Mutating a nanobody against an S24 family peptidase from Fructilactobacillus sanfranciscensis

The surface this nanobody covered on the Fructilactobacillus sanfranciscensis S24 family peptidase was a group of beta strands and their neighboring loops, a mix of hydrophobic, polar and charged side chains. All structures and outcomes here were computed rather than measured, with each effect coming from a comparison of predicted interfaces.

The target sequence, possibly one domain of the protein: MNKQKQLIDKLVVKNGNYFVLSCIDNSMEPTIANGSQVVVHEQPDAENGQIAVVLFEDENTATLKRIKKTKTGVILTSDNSEYEPIILNKDKRGHILGIVKMEMKRF

The starting nanobody (VHH): QVQLVESGGGLVQPGGSLRLSCAASGFTISDYYMGWYRQAPGKQRELVARFGVVGPIYYADSVKGRFTISGDNAKNTVYLQMNSLKPEDTAVYYCNAFRLGTYEFLRVPMYWGQGTQVTVSS

Co-folded model of the target and the binder:
Amino acid sequence: MNKQKQLIDKLVVKNGNYFVLSCIDNSMEPTIANGSQVVVHEQPDAENGQIAVVLFEDENTATLKRIKKTKTGVILTSDNSEYEPIILNKDKRGHILGIVKMEMKRF
Amino acid sequence: QVQLVESGGGLVQPGGSLRLSCAASGFTISDYYMGWYRQAPGKQRELVARFGVVGPIYYADSVKGRFTISGDNAKNTVYLQMNSLKPEDTAVYYCNAFRLGTYEFLRVPMYWGQGTQVTVSS
């Protein structure tokens, strides 16, 4: 496991609408372990309860978050309870790039 | 050196058509999310269309059925075909490119063109 790794995408594997990304933080623990690889289905939407790759347009950042759709908008949550929910609205805009389909743990 | 150069903007009457081009250099467009944004005076920049590295094309609801994004890998160029133009489409249109790298808490490098003006008026 690379310590201090800030750039973690060593593998981008294109196979149809799927790609593999590396995760280097703990915000989705225990569901997705820090250092795991995830298989992502590239798509512009997500359903309630799915884990998505979300691009934050104003910050040029991307992250993995669980999607909660409400009547007033979309709430992004981390499965690690130490992280605060993020509310998407006109002032905090995000775009879904795909959804996580599987985790691959390294041993 | 990454560079995006837009062209094809101009003045057009309602109902008309324009095709915007974005010539890319310094990278291969098939490896990147390529998209078009627009910004009208006094409004926030909005995503108009984007195609992904491997998959689906996104269109904003306001342009579905009228605009088409496409790419020509041989020319390393992305296009936005804009049909049935309305005064509400008046804006500066920007080409945008990025690829996914680090996923959480790290910046996604994004590249932007300088923009091309589209004006739809009688």

Numbering runs sequentially along each chain and follows no antibody scheme. Every mutation was in the binder, and each design was compared with the parent sequence, meaning the best one up to that point. The starting nanobody could not be placed on the target with confidence, so its contacts were unknown.

The first design was F98L, which replaced an aromatic ring in CDR3 with a smaller, branched side chain. With F98L, the binder's predicted hold on the target loosened. Its placement stayed uncertain, so no contact could account for the drop.

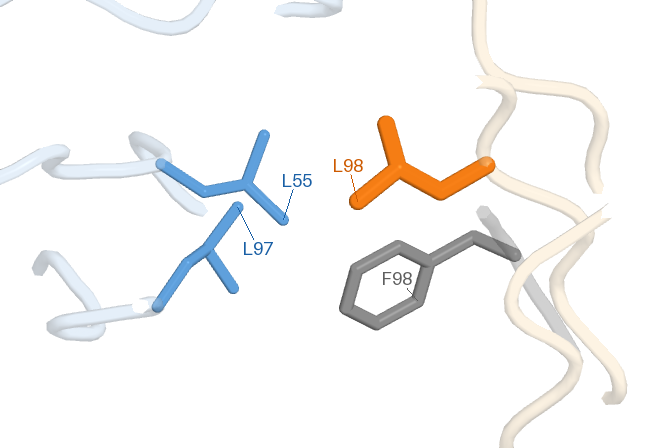
F98L near target Leu55 and Leu97, with the old side chain in gray, the new one in orange and target residues in blue. Throughout, dashed lines are the polar contacts of just the one model drawn; the discussion ignores those that don't recur across predictions.

M110L exchanged the flexible methionine of CDR3, whose partners were unknown, for a similarly hydrophobic leucine. Predicted binding went down against the parent sequence. No reliable pose emerged to show why.

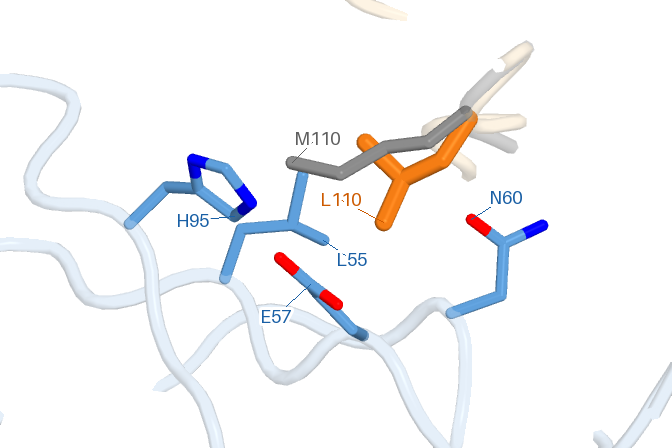
M110L near target Leu55, Glu57, Asn60 and His95, with the old binder overlaid on the new pose.

R50K, in CDR2, kept the positive charge but gave up arginine's broad guanidinium group. Carrying R50K, the binder was predicted to attach less firmly. Neither residue could be assigned a partner, though the result suggested that charge alone did not make them interchangeable.

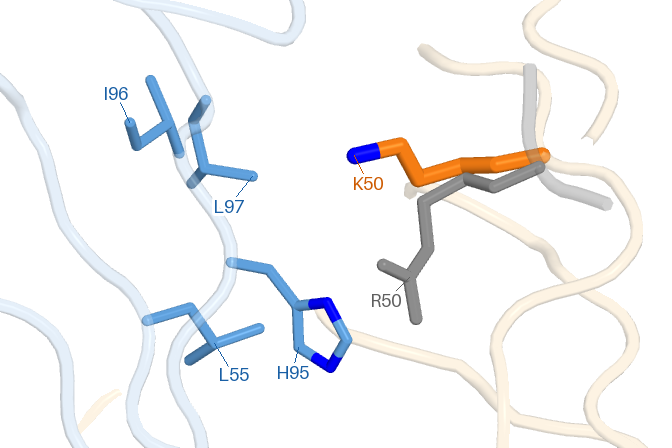
R50K near target Leu55, His95, Ile96 and Leu97.

F98L/V108I paired the leucine at 98 with a slightly larger side chain at another CDR3 position of unknown contacts. The modelled hold loosened, and the pose remained unresolved. Since F98L had already fared worse alone, this said little about Ile108.

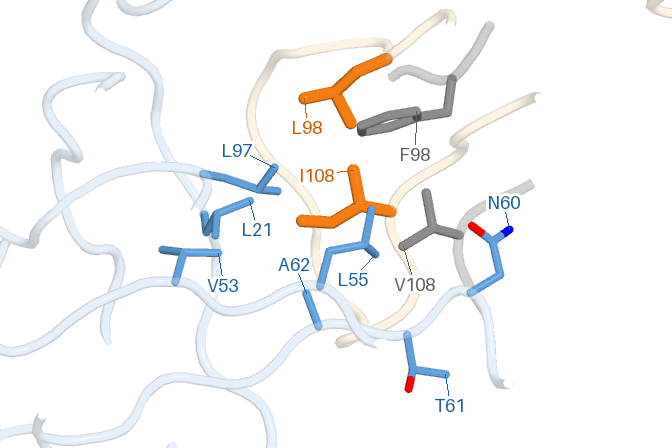
F98L/V108I with target Leu21, Val53, Leu55, Asn60, Thr61, Ala62 and Leu97.

L100F put an aromatic ring in place of a CDR3 leucine with no established partners. Computed binding fell below that of the parent sequence. Again there was no trustworthy interface to explain it.

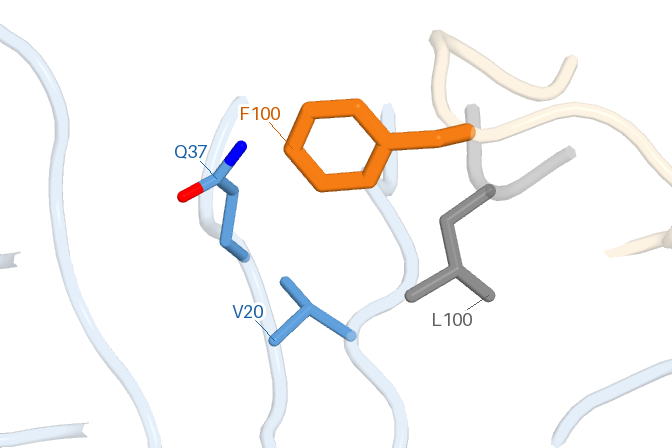
L100F near target Val20 and Gln37, with the old binder overlaid on the new pose.

F98Y kept the ring of binder Phe98 and added a hydroxyl. This version was expected to attach less firmly, and its position on the target was still in doubt. With both leucine and tyrosine behind phenylalanine, the position seemed to prefer a plain nonpolar ring.

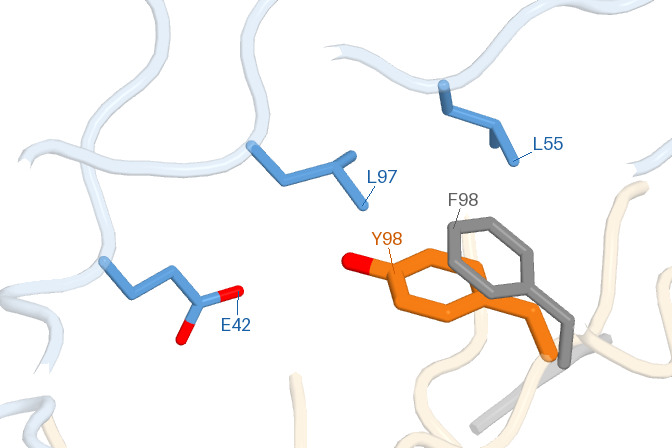
F98Y near target Glu42, Leu55 and Leu97.

G52P/L100T swapped a flexible CDR2 glycine for rigid proline and made CDR3 position 100 smaller and more polar, still without known contacts for either. The predicted hold weakened. With two changes and no dependable pose, neither could be singled out.

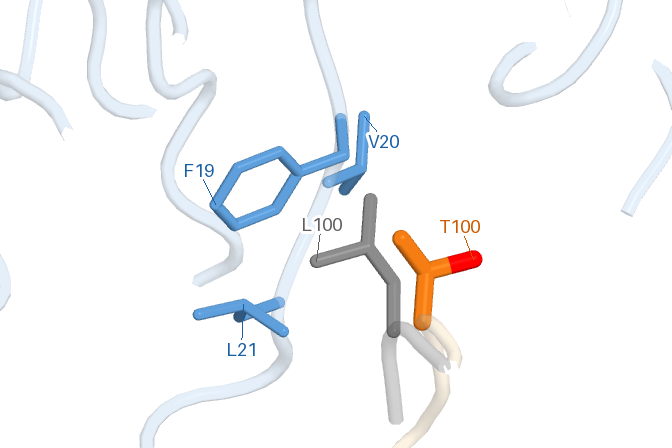
L100T near target Phe19, Val20 and Leu21, with the old binder overlaid on the new pose.

F98L/L100F combined two earlier mutations, in effect moving the ring two places along CDR3. Modelled binding was down on the parent sequence, as it had been for each alone. The complex stayed poorly defined, with no sign that one mutation made up for the other.

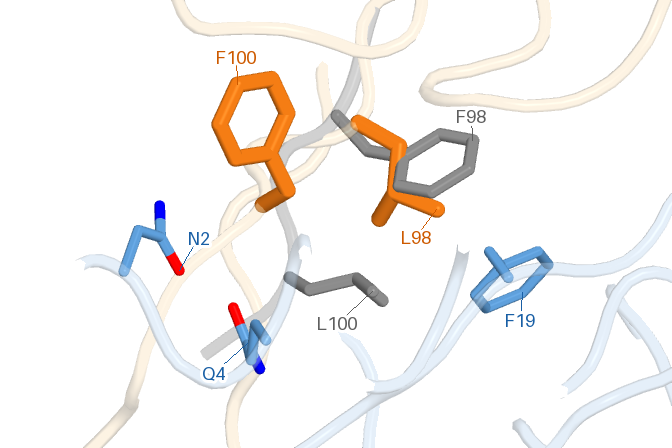
F98L/L100F with target Asn2, Gln4 and Phe19, the old binder overlaid on the new pose.

Y33W enlarged an aromatic residue in CDR1 whose contacts were likewise unknown. Carrying Y33W, the binder was predicted to attach more firmly, and it now settled into a definite pose. Trp33 lay against target Phe19, Glu42 and Leu97 and hydrogen bonded to Glu42. The indole offers a broad nonpolar face and an NH donor, which probably suited a spot where hydrophobic residues adjoined an acidic one. Y33W was carried forward as the new parent sequence.

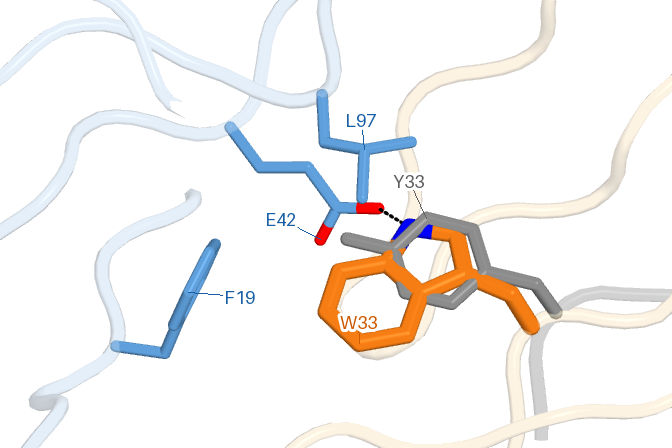
Y33W with target Phe19, Glu42 and Leu97.

R50W/V53Q changed two CDR2 residues. In the parent sequence, Arg50 formed a salt bridge with target Glu57, and the backbone of Val53 hydrogen bonded to target Glu42. With this pair, the predicted hold loosened sharply and the pose became uncertain again. Tryptophan could not make the salt bridge, and glutamine put a polar group where a hydrophobic one had been. Either or both may have been responsible.

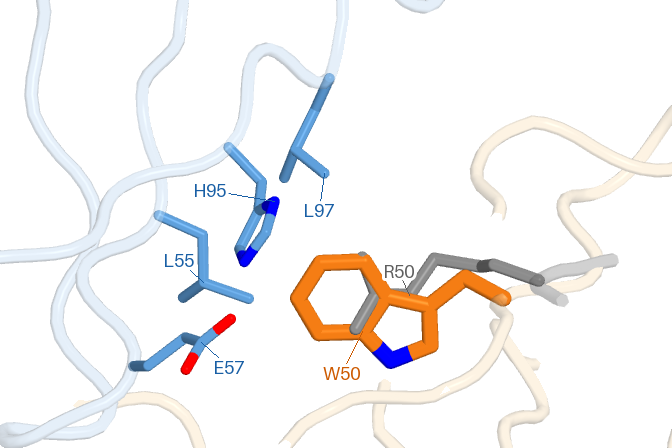
R50W with target Leu55, Glu57, His95 and Leu97.

V53I/V54L lengthened two adjacent CDR2 valines by a carbon each. Val53 had its backbone hydrogen bond to target Glu42, while Val54 rested on target Asn17. Predicted binding rose far above the parent sequence. Ile53 kept the backbone bond and reached target Phe19. Leu54 spread across target Asn17, Tyr18, Phe19 and Glu42, and its backbone also bonded to Glu42. Farther away, binder framework Gln44 gained a hydrogen bond to the backbone of target Lys90. The longer side chains likely filled space that the valines had left open, though their separate shares were unknown. Both joined Y33W in the parent sequence.

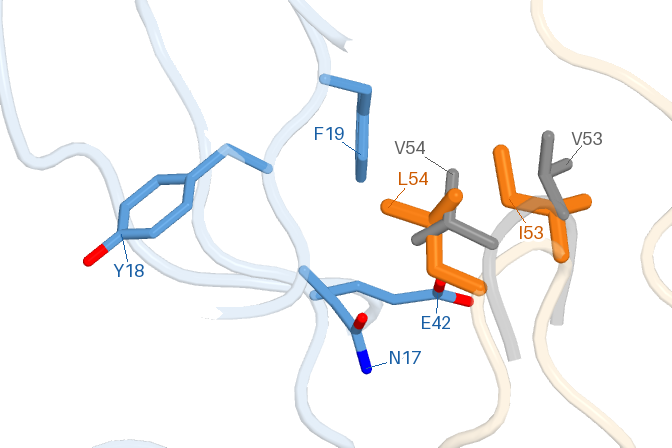
V53I/V54L with target Asn17, Tyr18, Phe19 and Glu42.

R107K altered a CDR3 arginine that only grazed target Asn60. The binder was expected to attach about as firmly as before. Lys107 brushed target Asn60 and Thr61, and so marginal a position probably had little reason to favor one basic residue over the other. The parent sequence kept arginine.

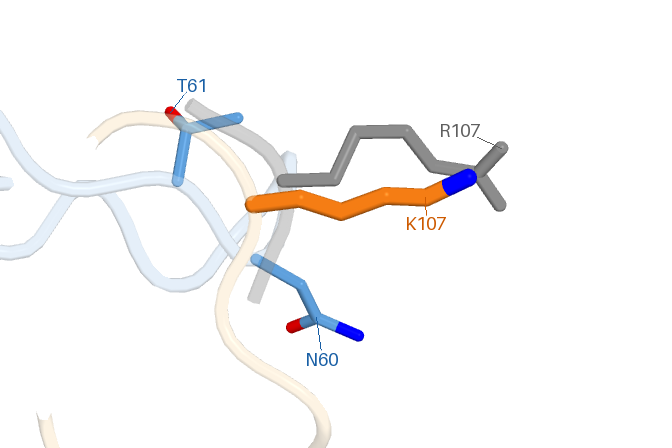
R107K with target Asn60 and Thr61.

P56A removed a CDR2 proline that sat against target Glu42. With P56A, the modelled hold tightened. Ala56 stayed in contact with Glu42 and added a backbone hydrogen bond to it, as did neighboring binder Gly55, while Trp33 stopped packing on Glu42 but kept its hydrogen bond. Proline has no backbone NH and restricts the chain, so alanine plausibly both supplied a donor and let the loop close around the carboxylate. P56A was added to the parent sequence.

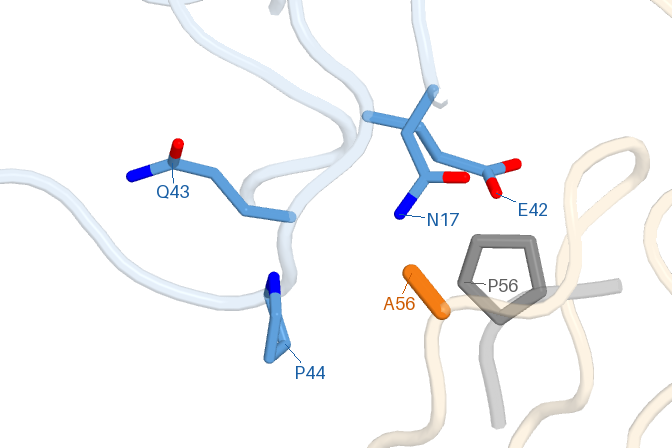
P56A with target Asn17, Glu42, Gln43 and Pro44.

E104D shortened an acidic CDR3 residue that had no lasting contact with the target. Computed binding was essentially level with the parent sequence. Asp104 found no consistent partner either, which likely explained the indifference, and it was not kept.

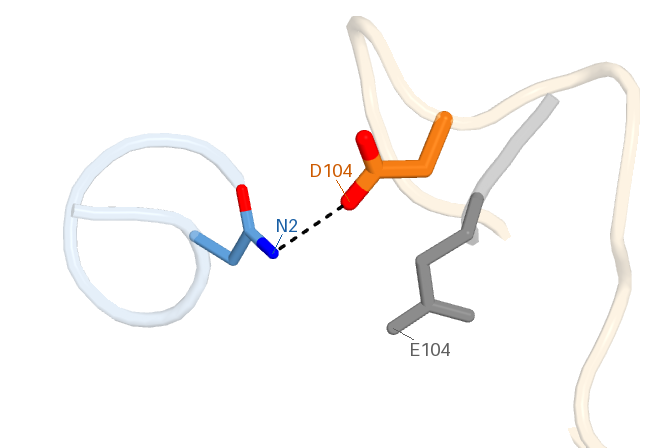
E104D with target Asn2, the old binder overlaid on the new pose.

R99K/L106S changed two more CDR3 residues. Arg99 had no regular partner on the target, and Leu106 lightly touched target Asn60, Thr61 and Ala62. Carrying both, the binder was predicted to attach with roughly equal firmness. Lys99 remained unengaged, Ser106 made a backbone-to-backbone hydrogen bond with target Ala62, and binder Leu54 lost a contact that it had in the parent sequence with target Val12. The gain and loss may have offset each other, and the parent sequence stayed as it was.

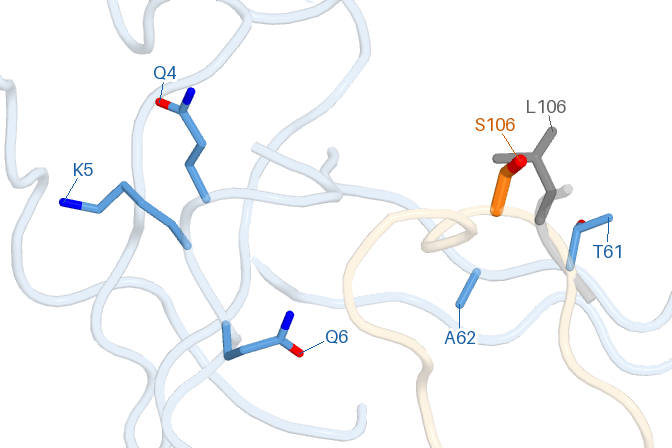
L106S with target Gln4, Lys5, Gln6, Thr61 and Ala62.

L100Y replaced the CDR3 leucine that, in the current parent sequence, nestled against target Leu21 and Leu97. The predicted hold became much looser, and the binder could no longer be placed reliably. A rigid ring with a polar tip was probably a poor fit for that aliphatic patch. Phenylalanine, and threonine alongside G52P, had also fared worse in the starting background, which suggested that leucine's size and shape mattered as well as its hydrophobicity.

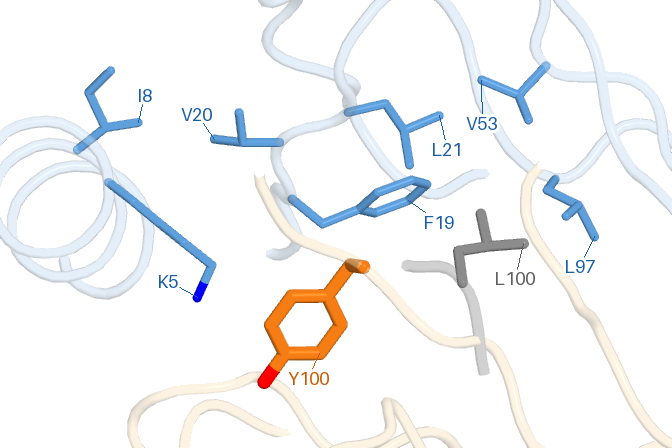
L100Y with target Ile8, Phe19, Leu21, Val53 and Leu97 among the residues drawn.

G101N added a side chain to a CDR3 glycine whose backbone hydrogen bonded to the backbone of target Ile8. Modelled binding stayed about flat against the parent sequence. Asn101 made no persistent contact, and binder Leu54 lost target Val12. However, binder Thr102, Phe105 and Met110 picked up contacts with target Leu21, Ile24 and Glu57, respectively. The loop apparently rearranged and traded one set of interactions for another. The mutation was not kept.

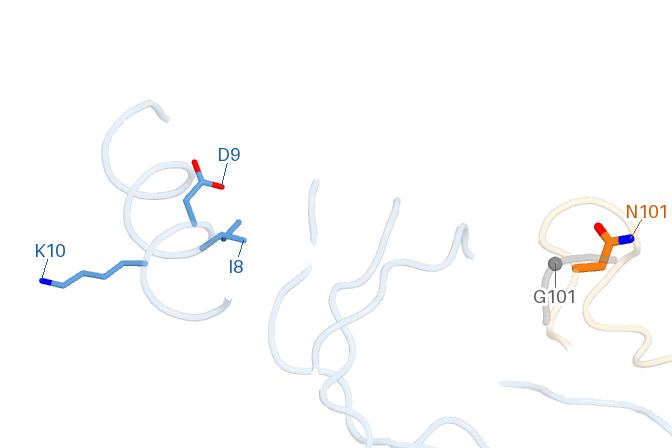
G101N with target Ile8, Asp9 and Lys10.

The best design overall was Y33W/V53I/V54L/P56A, which had a confidently modelled interface and was predicted to bind far better than the starting nanobody.

Its sequence: QVQLVESGGGLVQPGGSLRLSCAASGFTISDYWMGWYRQAPGKQRELVARFGILGAIYYADSVKGRFTISGDNAKNTVYLQMNSLKPEDTAVYYCNAFRLGTYEFLRVPMYWGQGTQVTVSS

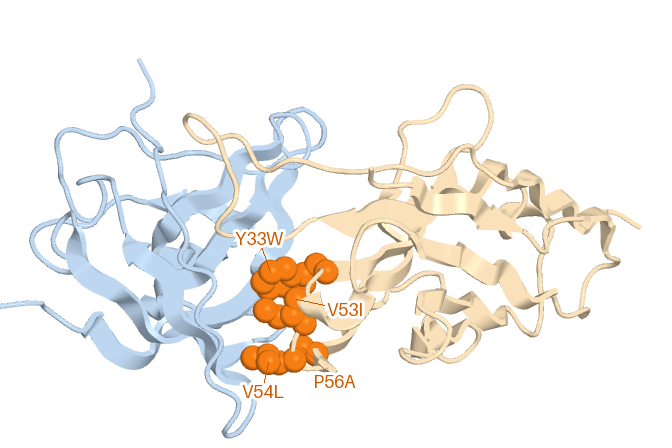
The final complex, with the target in pale blue, the binder in pale orange and side chains that differ from the start as orange spheres.

The predictions favored a binder that surrounded target Glu42 with hydrogen bonds while covering nearby Phe19. That meant tryptophan at binder position 33, the longer aliphatic pair Ile53 and Leu54, and a CDR2 backbone free to bond to Glu42 from 53 through 56, with alanine preferred to proline at 56.

In CDR3 they favored keeping the original hydrophobic residues: Phe98 on target Leu55 and Leu97, Leu100 on target Leu21 and Leu97, and Met110 on target Leu55 and Asn60. Binder Val108 covered target Leu55 and Asn60 to Ala62. The framework contributed too, with Tyr37 on target Glu57, Leu47 on target His95, and hydrogen bonds from Gln44 and Arg45 to target Lys90 and Arg93, though none of these was mutated.

The changes to avoid, by these predictions, were aromatic rings at binder position 100, leucine or tyrosine at 98, leucine at 110, lysine at 50 and the R50W/V53Q pair. The evidence at 98 and 110, and for R50K, came only from uncertain poses. The substitutions tried at 99, 101, 104, 106 and 107 made little predicted difference, and the modelled gains all came from fitting CDR1 and CDR2 around target Phe19 and Glu42.